User: The target is a DUF1697 domain-containing protein from Archaeoglobales.
Target sequence: MEGEEWKLGVAFIKGINMYSARRITKQEMLEILKEIEDENLQILCLFKADNVIFRKKNMHYAEVAVRIERVLGKRFGDVCVTARSFRTLEGILRCLRLEMK
Starting binder sequence: QLFFDFKNWSKEVYIGGAAIILNALGFFDEDDDEPNIEAIKKYSPEILRLLVEFVDAVENGDEKKAQKLFKKLIKLVEAQ

Predicted starting complex, target first:
């Protein structure tokens, strides 16, 4: 149950360049991902073609992953996407800072 | 478009950058909702120290240091 506030996340895409005769570029990936943007989901930037920073509202992080899997599945077949919230990421990074004192 | 242009980076984008490094180290395997710090320590203590320095630089607003550290981290992870 998402509020109307924008929430940040990262999506990790697996399997995209294993099954293609040609590597997808960042620009090609961005063009594909624009198809899933709407008033509740924005693609903010990419790192390489397989890491996506986004913001969303009024939807669960799992729905973001599903949207990406569907639009990419049309072109590349079996693609696995995992999405993580920035709050979870911040917690992980805080734990790492404590462990590496 | 935006990832290597630090003029457009926010603090939130820097945190996403750290997540990308962790993912490249295998931190986010399918079953991994918790940190697997012991596995990551085996890669290289130097990469983990640099990651902590990167996060510290971001939190202190030191954008030049954060950018330098991120570029170094990417090179090290890609060389593994």
């Amino acid at each position: 149950m998402e509020g109307e506030e924008w929430k940040l996340g990262v999506a990790f895409i697996k399997g995209i360049n294993m099954y293609s005769a040609r590597r997808i570029t960042k620009q090609e990936m961005l063009e594909i991902l624009k198809e899933i943007e709407d008033e509740n989901l924005q693609i903010l930037c990419l790192f390489k073609a397989d890491n996506v920073i986004f913001r969303k509202k009024n939807m669960h992080y799992a729905e973001v992953a599903v949207r990406i899997e569907r639009v990419l599945g049309k072109r590349f077949g079996d693609v696995c996407v995992t999405a993580r919230s920035f709050r979870t990421l911040e917690g992980i990074l805080r734990c790492l800072r404590l462990e590496m004192k | 478009q935006l990832f290597f242009d630090f003029k457009n980076w926010s603090k939130e984008v820097y945190i996403g950058g750290a997540a990308i490094i962790l993912n490249a180290l295998g931190f986010f395997d399918e079953d991994d909702d918790e940190p697997n710090i012991e596995a990551i320590k085996k890669y290289s203590p130097e990469i983990l120290r640099l990651l902590v320095e990167f996060v510290d630089a971001v939190e202190n607003g030191d954008e030049k240091k954060a950018q330098k550290l991120f570029k170094k981290l990417i090179k090290l992870v890609e060389a593994q």
Every structure and effect discussed here is computed, judged from the modelled binding interface, and not measured.
First trial: Asn23→Met. Asn23 is on the binder's helix 1 and touches the target's Phe12. Is this swap predicted to disrupt binding to the target?

Advisor: Yes, binding is predicted to be badly disrupted. Met23 has no reliably modelled contact with the target. Met gives up Asn's polar group, which may matter here, though the contacts alone don't prove it. The starting design remains the best design so far.

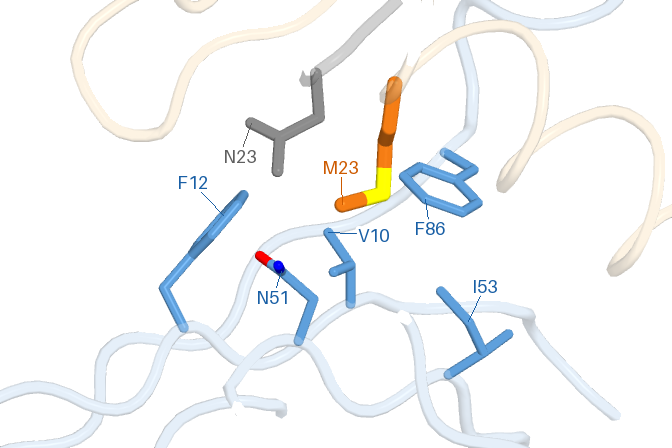
Close-up of Asn23→Met with the old side chain gray, the new one orange and target residues Val10, Phe12, Asn51, Ile53 and Phe86 blue. These views use one predicted model apiece and draw its polar contacts as dashes; the text goes by what most predictions agree on, which may be fewer bonds.

User: Next trial: Leu51→Phe, on helix 3 of the binder. Leu51 rests against the target's Leu96. Would ordering this swap be expected to give me a better binder than I have now?

Advisor: No, an equivalent binder is predicted. Phe51 meets the target's Leu93 instead of Leu96. One greasy side chain replaces another against a greasy surface, which probably explains the small effect. The starting design stays in place.

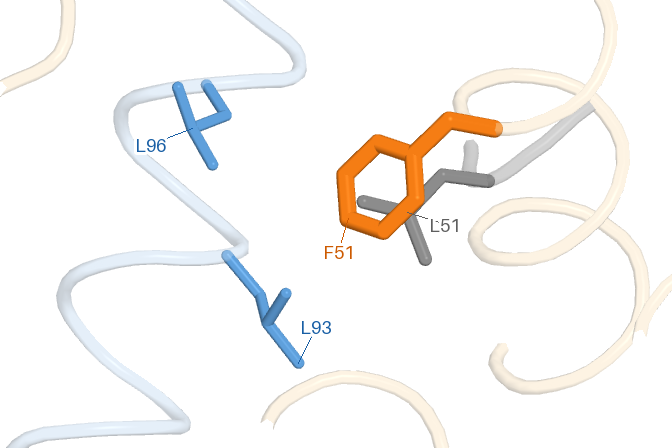
Close-up of Leu51→Phe beside target residues Leu93 and Leu96.

User: Now Phe70→Tyr, on helix 4. Phe70 lies against the target's Phe47. Is this swap predicted to be a step backward for the binder?

Advisor: Yes, predicted binding worsens. Tyr70 keeps only a marginal contact with Phe47. Elsewhere, the binder's Ile40 gains Leu96, while its Phe4 loses Phe47 and its Ile37 loses Leu96. Tyr adds a polar hydroxyl to a greasy contact, a likely cost. The swap is not kept.

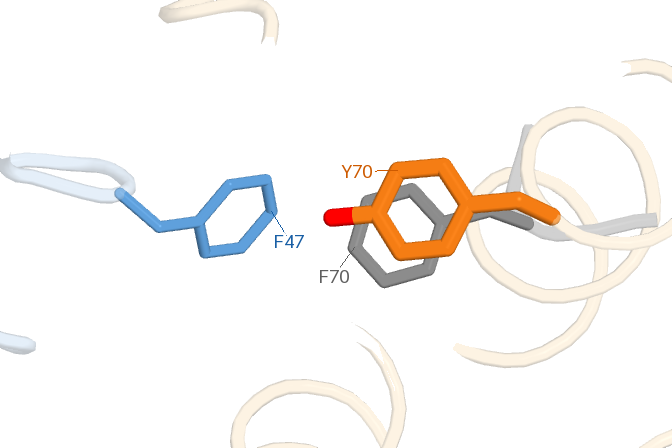
Close-up of Phe70→Tyr beside target residue Phe47.

User: The next trial joins three swaps: Phe3→Arg/Phe4→Met/Glu78→Leu. In the binder's first loop, Phe3 lightly grazes the target's Cys45 and Leu46, and Phe4 sits on Phe47. On helix 4, Glu78 forms a salt bridge with the target's Lys48. Would switching to this variant be predicted to improve our hit against the target?

Advisor: No, a large setback is predicted. None of the three new side chains has a dependable modelled contact. Leu78 cannot pair with Lys48's charge, which may contribute, but the trial cannot divide the blame among the three swaps. The starting design is still the best design so far.

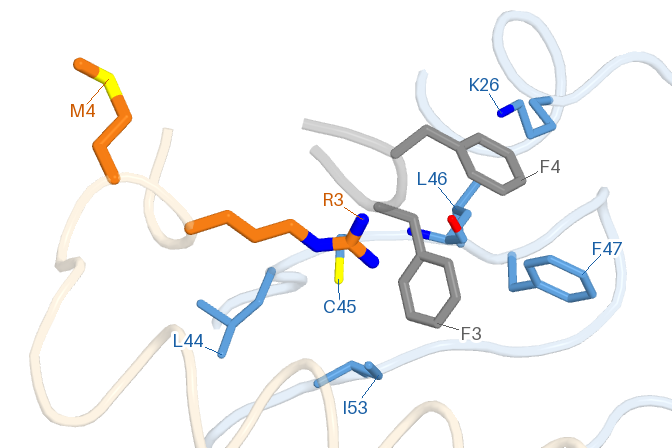
Close-up of Phe3→Arg/Phe4→Met, the variant laid onto the earlier design's pose, with target residues Lys26, Leu44, Cys45, Leu46, Phe47 and Ile53.

User: I'd like to know whether Ile37→Leu is expected to keep, gain or lose binding. Ile37 is on helix 2 of the binder and touches the target's Leu96 and Glu99.

Advisor: It is likely to lose binding, by prediction. Leu37 has no contact the model can place with confidence. The two residues are equally greasy and the same size, so only their branching differs; the contacts don't explain why that matters. Ile37 stays.

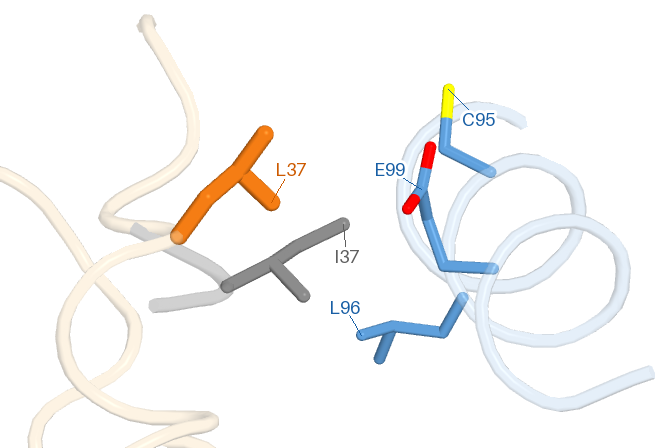
Close-up of Ile37→Leu, the variant laid onto the earlier design's pose, with target residues Cys95, Leu96 and Glu99.

User: Next, Tyr14→Arg/Val52→Leu/Glu63→Thr. Tyr14 on helix 1 and Glu63 on helix 4 have no lasting contact with the target. Val52, on helix 3, touches the target's Leu96, Arg97 and Met100. Is this combination predicted to disrupt binding?

Advisor: No, predicted binding looks undisturbed. Arg14 and Thr63 still have no lasting contact, and Leu52 keeps Leu96 and Met100 but not Arg97. Elsewhere, the binder's Phe3 gains Gln27 and Leu22 gains Leu89; Glu12 trades Phe86 for Leu44, Ala18 loses Leu93 and Ile37 loses Leu96. Val and Leu are both greasy, so position 52 probably changes little in character. The best design so far is unchanged.

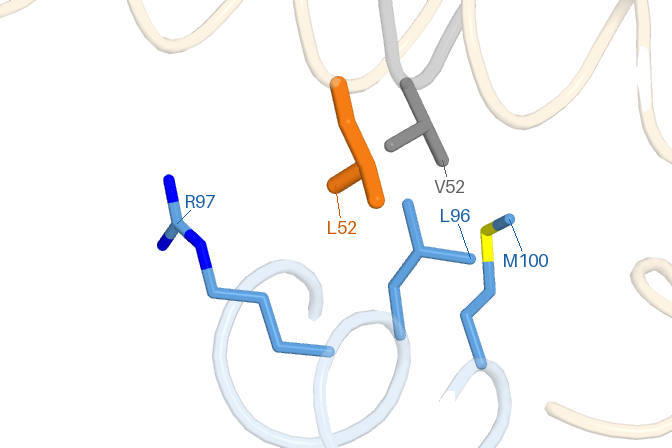
Close-up of Val52→Leu beside target residues Leu96, Arg97 and Met100.

User: Back to helix 1 with Asn23→Glu. Asn23 still touches the target's Phe12. Would ordering this swap be expected to give me a better binder than I have now?

Advisor: Yes, a better binder is predicted. Glu23 keeps Phe12 and adds a salt bridge with the target's Arg84. That pairing of opposite charges is the likely reason. The binder's Leu2 also gains Leu30 and a backbone-to-backbone hydrogen bond with Leu46, and Phe3 gains Gln27, while Glu12 loses Phe86, Ala18 loses Leu93 and Phe28 loses Phe12. Glu23 is carried forward.

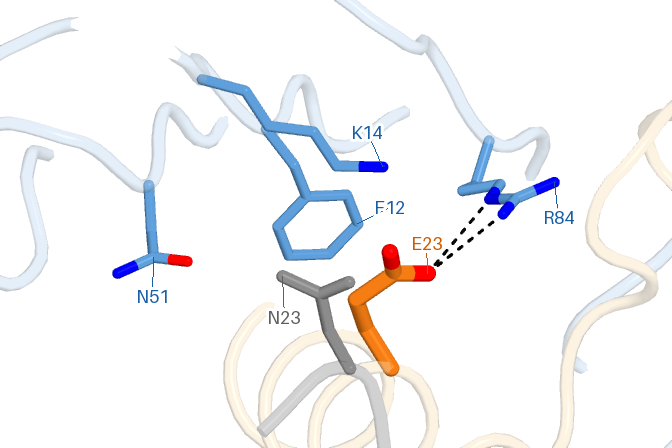
Close-up of Asn23→Glu beside target residues Phe12, Lys14, Asn51 and Arg84.

User: On that design, Phe3→Ile/Glu12→Phe/Phe28→Met. Phe3 now touches the target's Lys26, Gln27, Leu30 and Leu46; Glu12, on helix 1, touches Leu8; Phe28, in the loop after helix 1, touches Arg84, Thr88 and Ile92. Is this variant predicted to be a step backward?

Advisor: Yes, predicted binding worsens greatly. No reliable contact is modelled for Ile3, Phe12 or Met28. Two swaps remove aromatic rings and one removes a negative charge; any of these could hurt, and the trial doesn't separate them. The Glu23 design stays the best design so far.

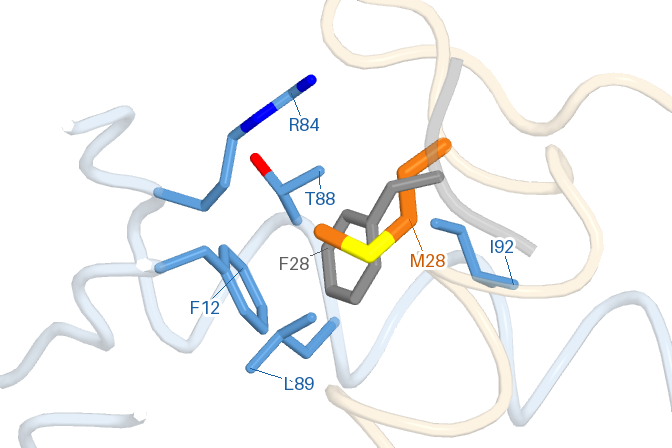
Close-up of Phe28→Met beside target residues Phe12, Arg84, Thr88, Leu89 and Ile92.

User: Another triple: Leu2→Met/Glu12→Leu/Ala19→His. Leu2, in the first loop, touches the target's Leu30 and shares a backbone-to-backbone hydrogen bond with Leu46. On helix 1, Glu12 touches Leu8 and Ala19 touches Val10. Would moving to this variant be predicted to improve our hit?

Advisor: No, it is predicted to be a large setback. The model gives no trustworthy contact for any of the new residues. His is much bulkier than Ala, so crowding at position 19 is possible, but the loss belongs to the combination. Nothing is carried forward.

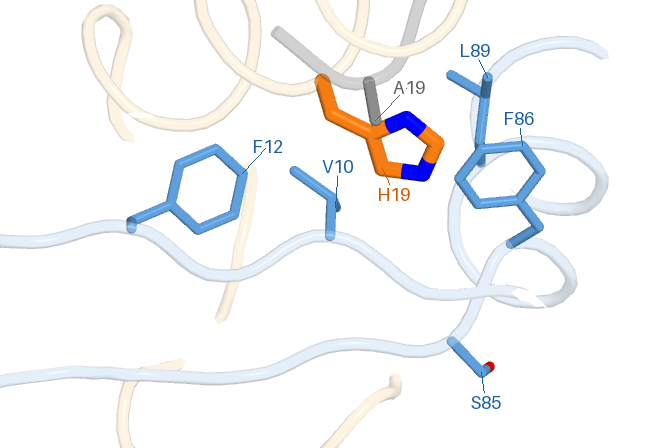
Close-up of Ala19→His beside target residues Val10, Phe12, Ser85, Phe86 and Leu89.

User: Consider Asp33→Pro, in the loop before helix 2. Asp33 touches the target's Arg84, Ser85 and Thr88. Its side chain hydrogen-bonds to Ser85's backbone and to the side chains of Ser85 and Thr88, and its own backbone hydrogen-bonds to Thr88. Is the swap expected to keep, gain or lose binding?

Advisor: It is likely to lose binding, by prediction. Pro33 merely brushes Arg84, and the hydrogen bonds are gone. Pro's side chain has no polar group to replace them, the probable reason. Elsewhere, Ala18 gains Leu93, Glu30 gains a salt bridge with Lys14 and Val52 gains Met100, but Glu23 loses its salt bridge with Arg84, Ile15 loses Leu8 and Leu22 loses Ile92. Asp33 stays.

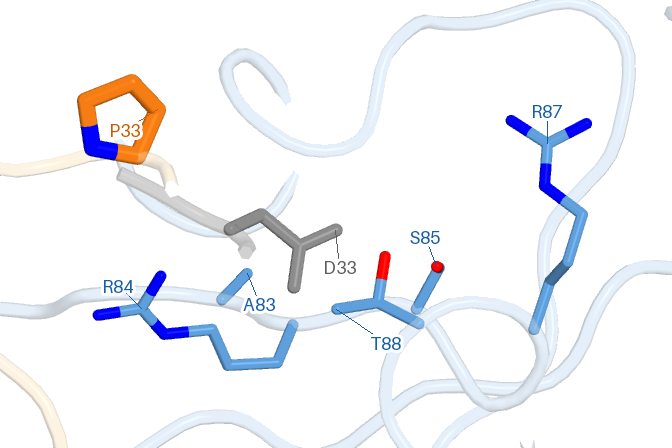
Close-up of Asp33→Pro beside target residues Ala83, Arg84, Ser85, Arg87 and Thr88.

User: Next, Leu2→Arg/Leu48→Lys/Val52→Leu. Leu2 has the target contacts already described, to Leu30 and Leu46. On helix 3, Leu48 touches the target's Leu96, and Val52 touches Leu96 and Arg97. Is this variant predicted to disrupt binding?

Advisor: No, it is predicted to enhance binding by a large margin. Arg2 keeps Leu30 and the backbone bond with Leu46, adds Leu44, forms a salt bridge with Glu37 and hydrogen-bonds through its side chain to Ile43's backbone. It also sits near the like-charged Lys34. Lys48 keeps Leu96 and gains a salt bridge with Glu99; Leu52 adds Met100. Elsewhere, Ile37 loses Cys95. The two new charge pairs probably help, though this trial cannot apportion the gain. All three swaps are carried forward.

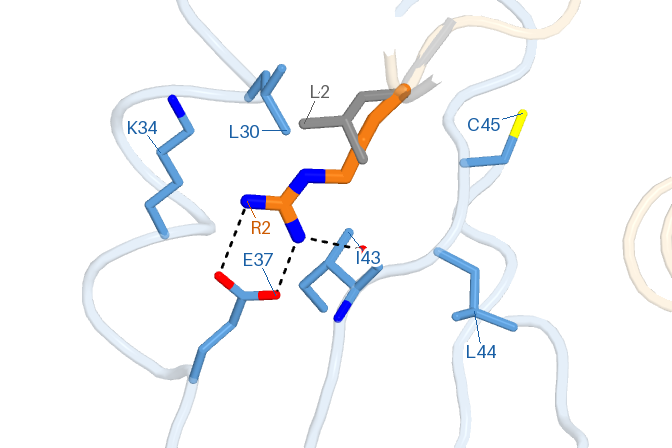
Close-up of Leu2→Arg beside target residues Leu30, Lys34, Glu37, Ile43, Leu44 and Cys45.

User: With Leu52 now in place and touching the target's Leu96, Arg97 and Met100, try Leu52→Met. Would ordering it be expected to give me a better binder than I have now?

Advisor: No, a worse binder is predicted. Met52 touches the same three target residues, so the local contacts don't explain the drop. Elsewhere, Glu12 gains Leu8 and Ala19 gains Leu89, while Arg2 moves away from Lys34, Phe3 loses Gln27 and Phe4 loses Cys45. Leu52 stays.

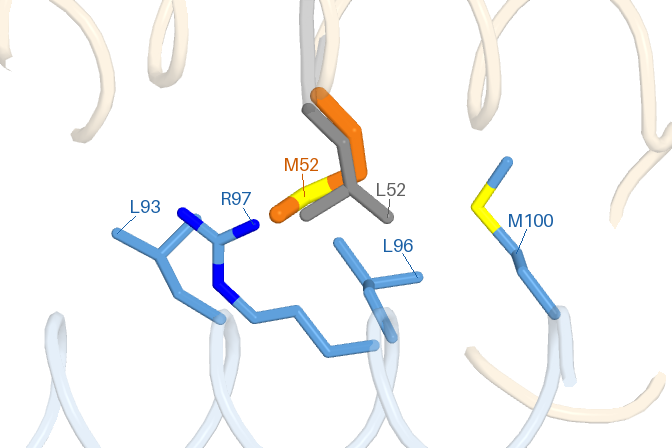
Close-up of Leu52→Met beside target residues Leu93, Leu96, Arg97 and Met100.

User: What about Leu52→Val, which restores the starting residue at that position? Leu52's target contacts are the same as in the last trial. Is it predicted to be a step backward?

Advisor: No, the prediction is more like standing still. Val52 keeps Leu96, Arg97 and Met100; elsewhere, the binder's Phe27 loses Leu96. Both side chains are compact and greasy, which probably makes them interchangeable here. This also suggests that Val52→Leu contributes little to the earlier triple's gain. The best design so far keeps Leu52.

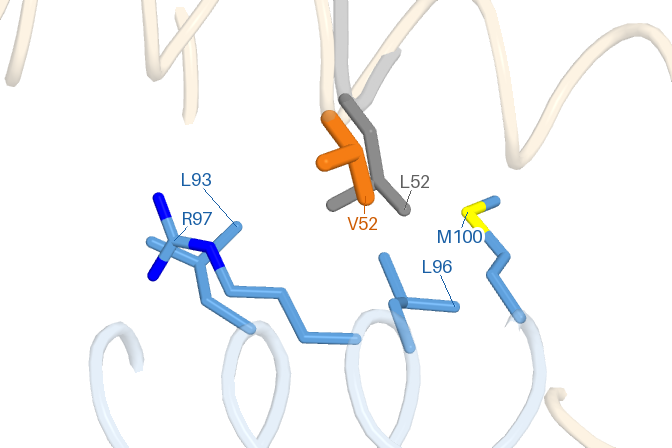
Close-up of Leu52→Val beside target residues Leu93, Leu96, Arg97 and Met100.

User: Now Phe3→Arg by itself. In the first loop, Phe3 touches the target's Lys26, Gln27, Leu30 and Leu46. Would adopting this swap be predicted to improve our hit?

Advisor: No, a setback is predicted. Arg3 forms a salt bridge with the target's Glu37 and a side-chain hydrogen bond to Ile43's backbone, but Arg2 loses its own salt bridge with Glu37, its contact with Leu30 and its closeness to Lys34. The new Arg seems to take over a charge partner already in use while giving up Phe3's greasy contacts. Phe3 stays.

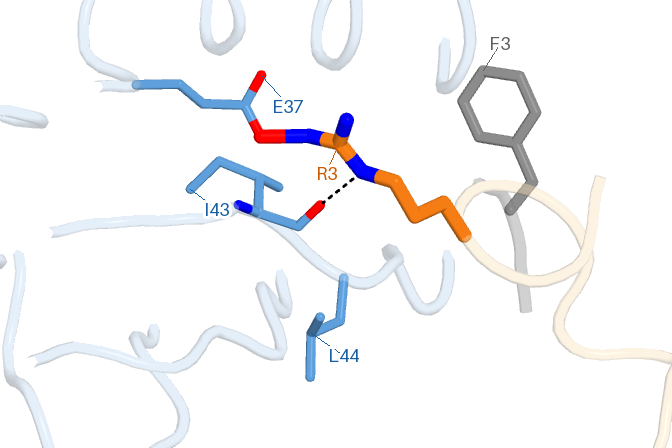
Close-up of Phe3→Arg, the old binder laid onto the new pose, with target residues Glu37, Ile43 and Leu44.

User: Next is Glu12→Lys, on helix 1. Glu12 makes only slight contact with the target's Leu8, Leu44, Ile53 and Arg55. Is it expected to keep, gain or lose binding?

Advisor: It is likely to lose binding, and the predicted loss is large. Lys12 touches Leu8, but Arg2 loses Leu30, its closeness to Lys34 and its salt bridge with Glu37. Putting a positive charge near the target's Arg55 is a plausible cause. Glu12 stays in the best design so far.

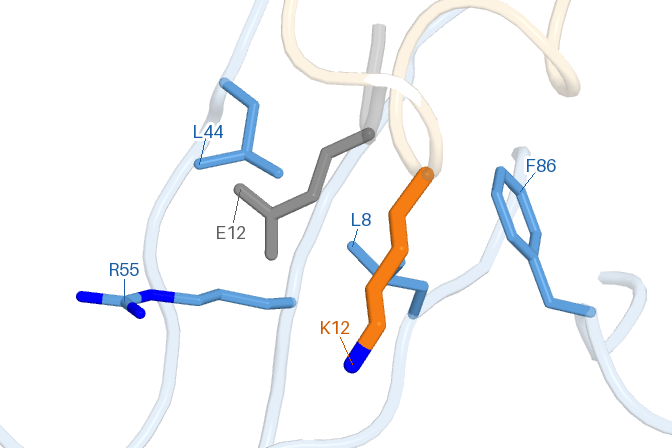
Close-up of Glu12→Lys beside target residues Leu8, Leu44, Arg55 and Phe86.

User: Returning to helix 3: Leu52→Phe. Leu52 touches the target's Leu96, Arg97 and Met100. Is this swap predicted to disrupt binding?

Advisor: Yes, a severe disruption is predicted. Phe52 keeps Arg97 and Met100 but loses Leu96. Far from the swap, Arg2 again loses Leu30, Lys34 and the salt bridge with Glu37. Phe's larger ring may simply be too big for this spot. Leu52 stays.

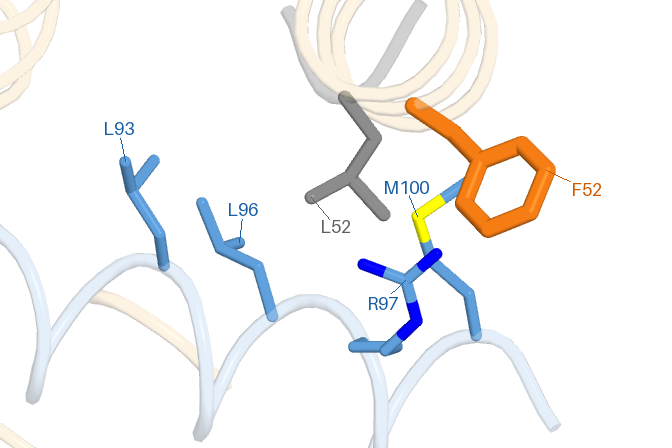
Close-up of Leu52→Phe beside target residues Leu93, Leu96, Arg97 and Met100.

User: Then Leu22→Ala, on helix 1. Leu22 touches the target's Leu89 and Ile92. Would ordering this swap be expected to give me a better binder than I have now?

Advisor: Yes, a better binder is predicted. Ala22 has only faint contact with Leu89 and Ile92. Elsewhere, Glu12 gains Leu8 and Ala18 gains Leu89, while Ile15 loses Leu8, Lys48 loses its packing against Glu99 and Leu52 loses Met100. A smaller side chain may relieve crowding, but the contacts don't settle it. Ala22 is carried forward.

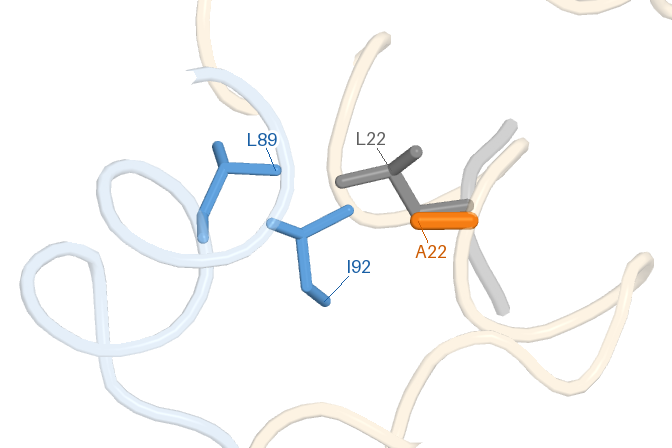
Close-up of Leu22→Ala beside target residues Leu89 and Ile92.

User: On that design, Arg2→Ser/Phe3→Glu/Phe27→Gln. Arg2 has its salt bridge with the target's Glu37, its bonds to Ile43 and Leu46, and contacts with Leu30 and Leu44, close to Lys34. Phe3 touches Lys26, Gln27 and Leu30. Phe27, in the loop after helix 1, touches Ile92 and Leu96. Is this variant predicted to be a step backward?

Advisor: Yes, predicted binding worsens greatly. None of the new residues has a contact modelled with confidence. Ser cannot replace Arg's charge, and Glu and Gln are polar where Phe is greasy. All three changes are plausible causes, but they are tested only together. The Ala22 design remains the best design so far.

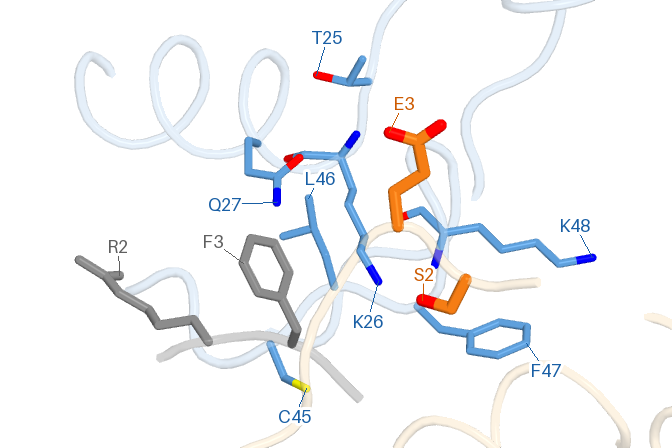
Close-up of Arg2→Ser/Phe3→Glu, the variant laid onto the earlier design's pose, with target residues Thr25, Lys26, Gln27, Cys45, Leu46, Phe47 and Lys48.

User: Now Ile15→His, on helix 1. Ile15 touches the target's Phe86. Would switching to this variant be predicted to improve our hit?

Advisor: No, it is predicted to be a lateral change. His15 still touches Phe86. An aromatic His ring can plausibly sit against Phe as well as Ile does. Ile15 stays.

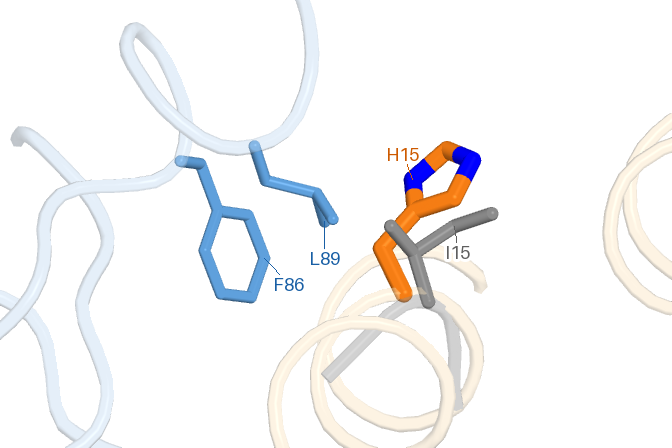
Close-up of Ile15→His beside target residues Phe86 and Leu89.

User: Which design is best overall?

Advisor: The Ala22 design, which is the start plus Leu2→Arg, Leu22→Ala, Asn23→Glu, Leu48→Lys and Val52→Leu. It is predicted to be far better than the start.
Best binder sequence: QRFFDFKNWSKEVYIGGAAIIAEALGFFDEDDDEPNIEAIKKYSPEIKRLLLEFVDAVENGDEKKAQKLFKKLIKLVEAQ

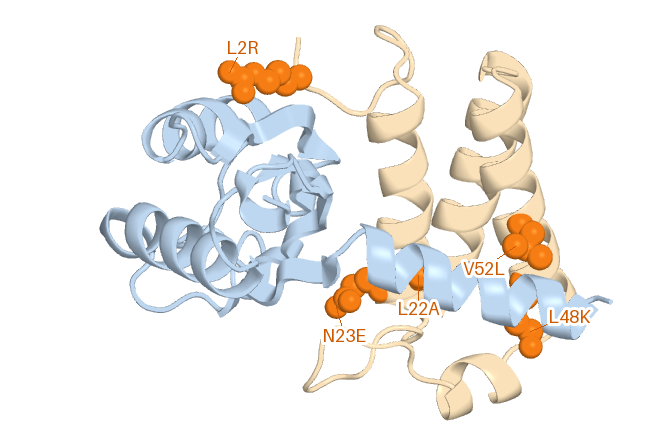
The whole complex, target pale blue and binder pale orange, with side chains that differ from the start shown as orange spheres.

User: So what does this target want from a binder?

Advisor: The predictions favor charges placed opposite the target's own. Glu at binder position 23 faces Arg84, and it outdoes Asn, while Met fares far worse. Arg2 facing Glu37 and Lys48 facing Glu99 arrive together in the largest gain, so their separate shares are unknown. Asp33 is worth keeping for its hydrogen bonds to Ser85 and Thr88. Glu12 should not become Lys.

Greasy contacts carry much of the rest. Phe70 suits the target's Phe47 better than Tyr does, and Phe3 is preferred over Arg beside Lys26, Gln27 and Leu30. Phe4, Phe27 and Phe28 also look worth keeping, but they are tested only in combinations. On helix 3, position 52 favors compact Val or Leu; Met is worse and Phe far worse. Position 37 prefers Ile to Leu, for reasons the contacts don't show.

Size needs care on helix 1: Ala is favored over Leu at position 22, and a large residue at position 19 is suspect, though His was tried there only alongside other swaps. Positions 15 and 51 are more forgiving, accepting His and Phe respectively with little predicted change.

The predictions advise against polar groups in the greasy contacts, bulk at position 52, and a second Arg competing for Glu37.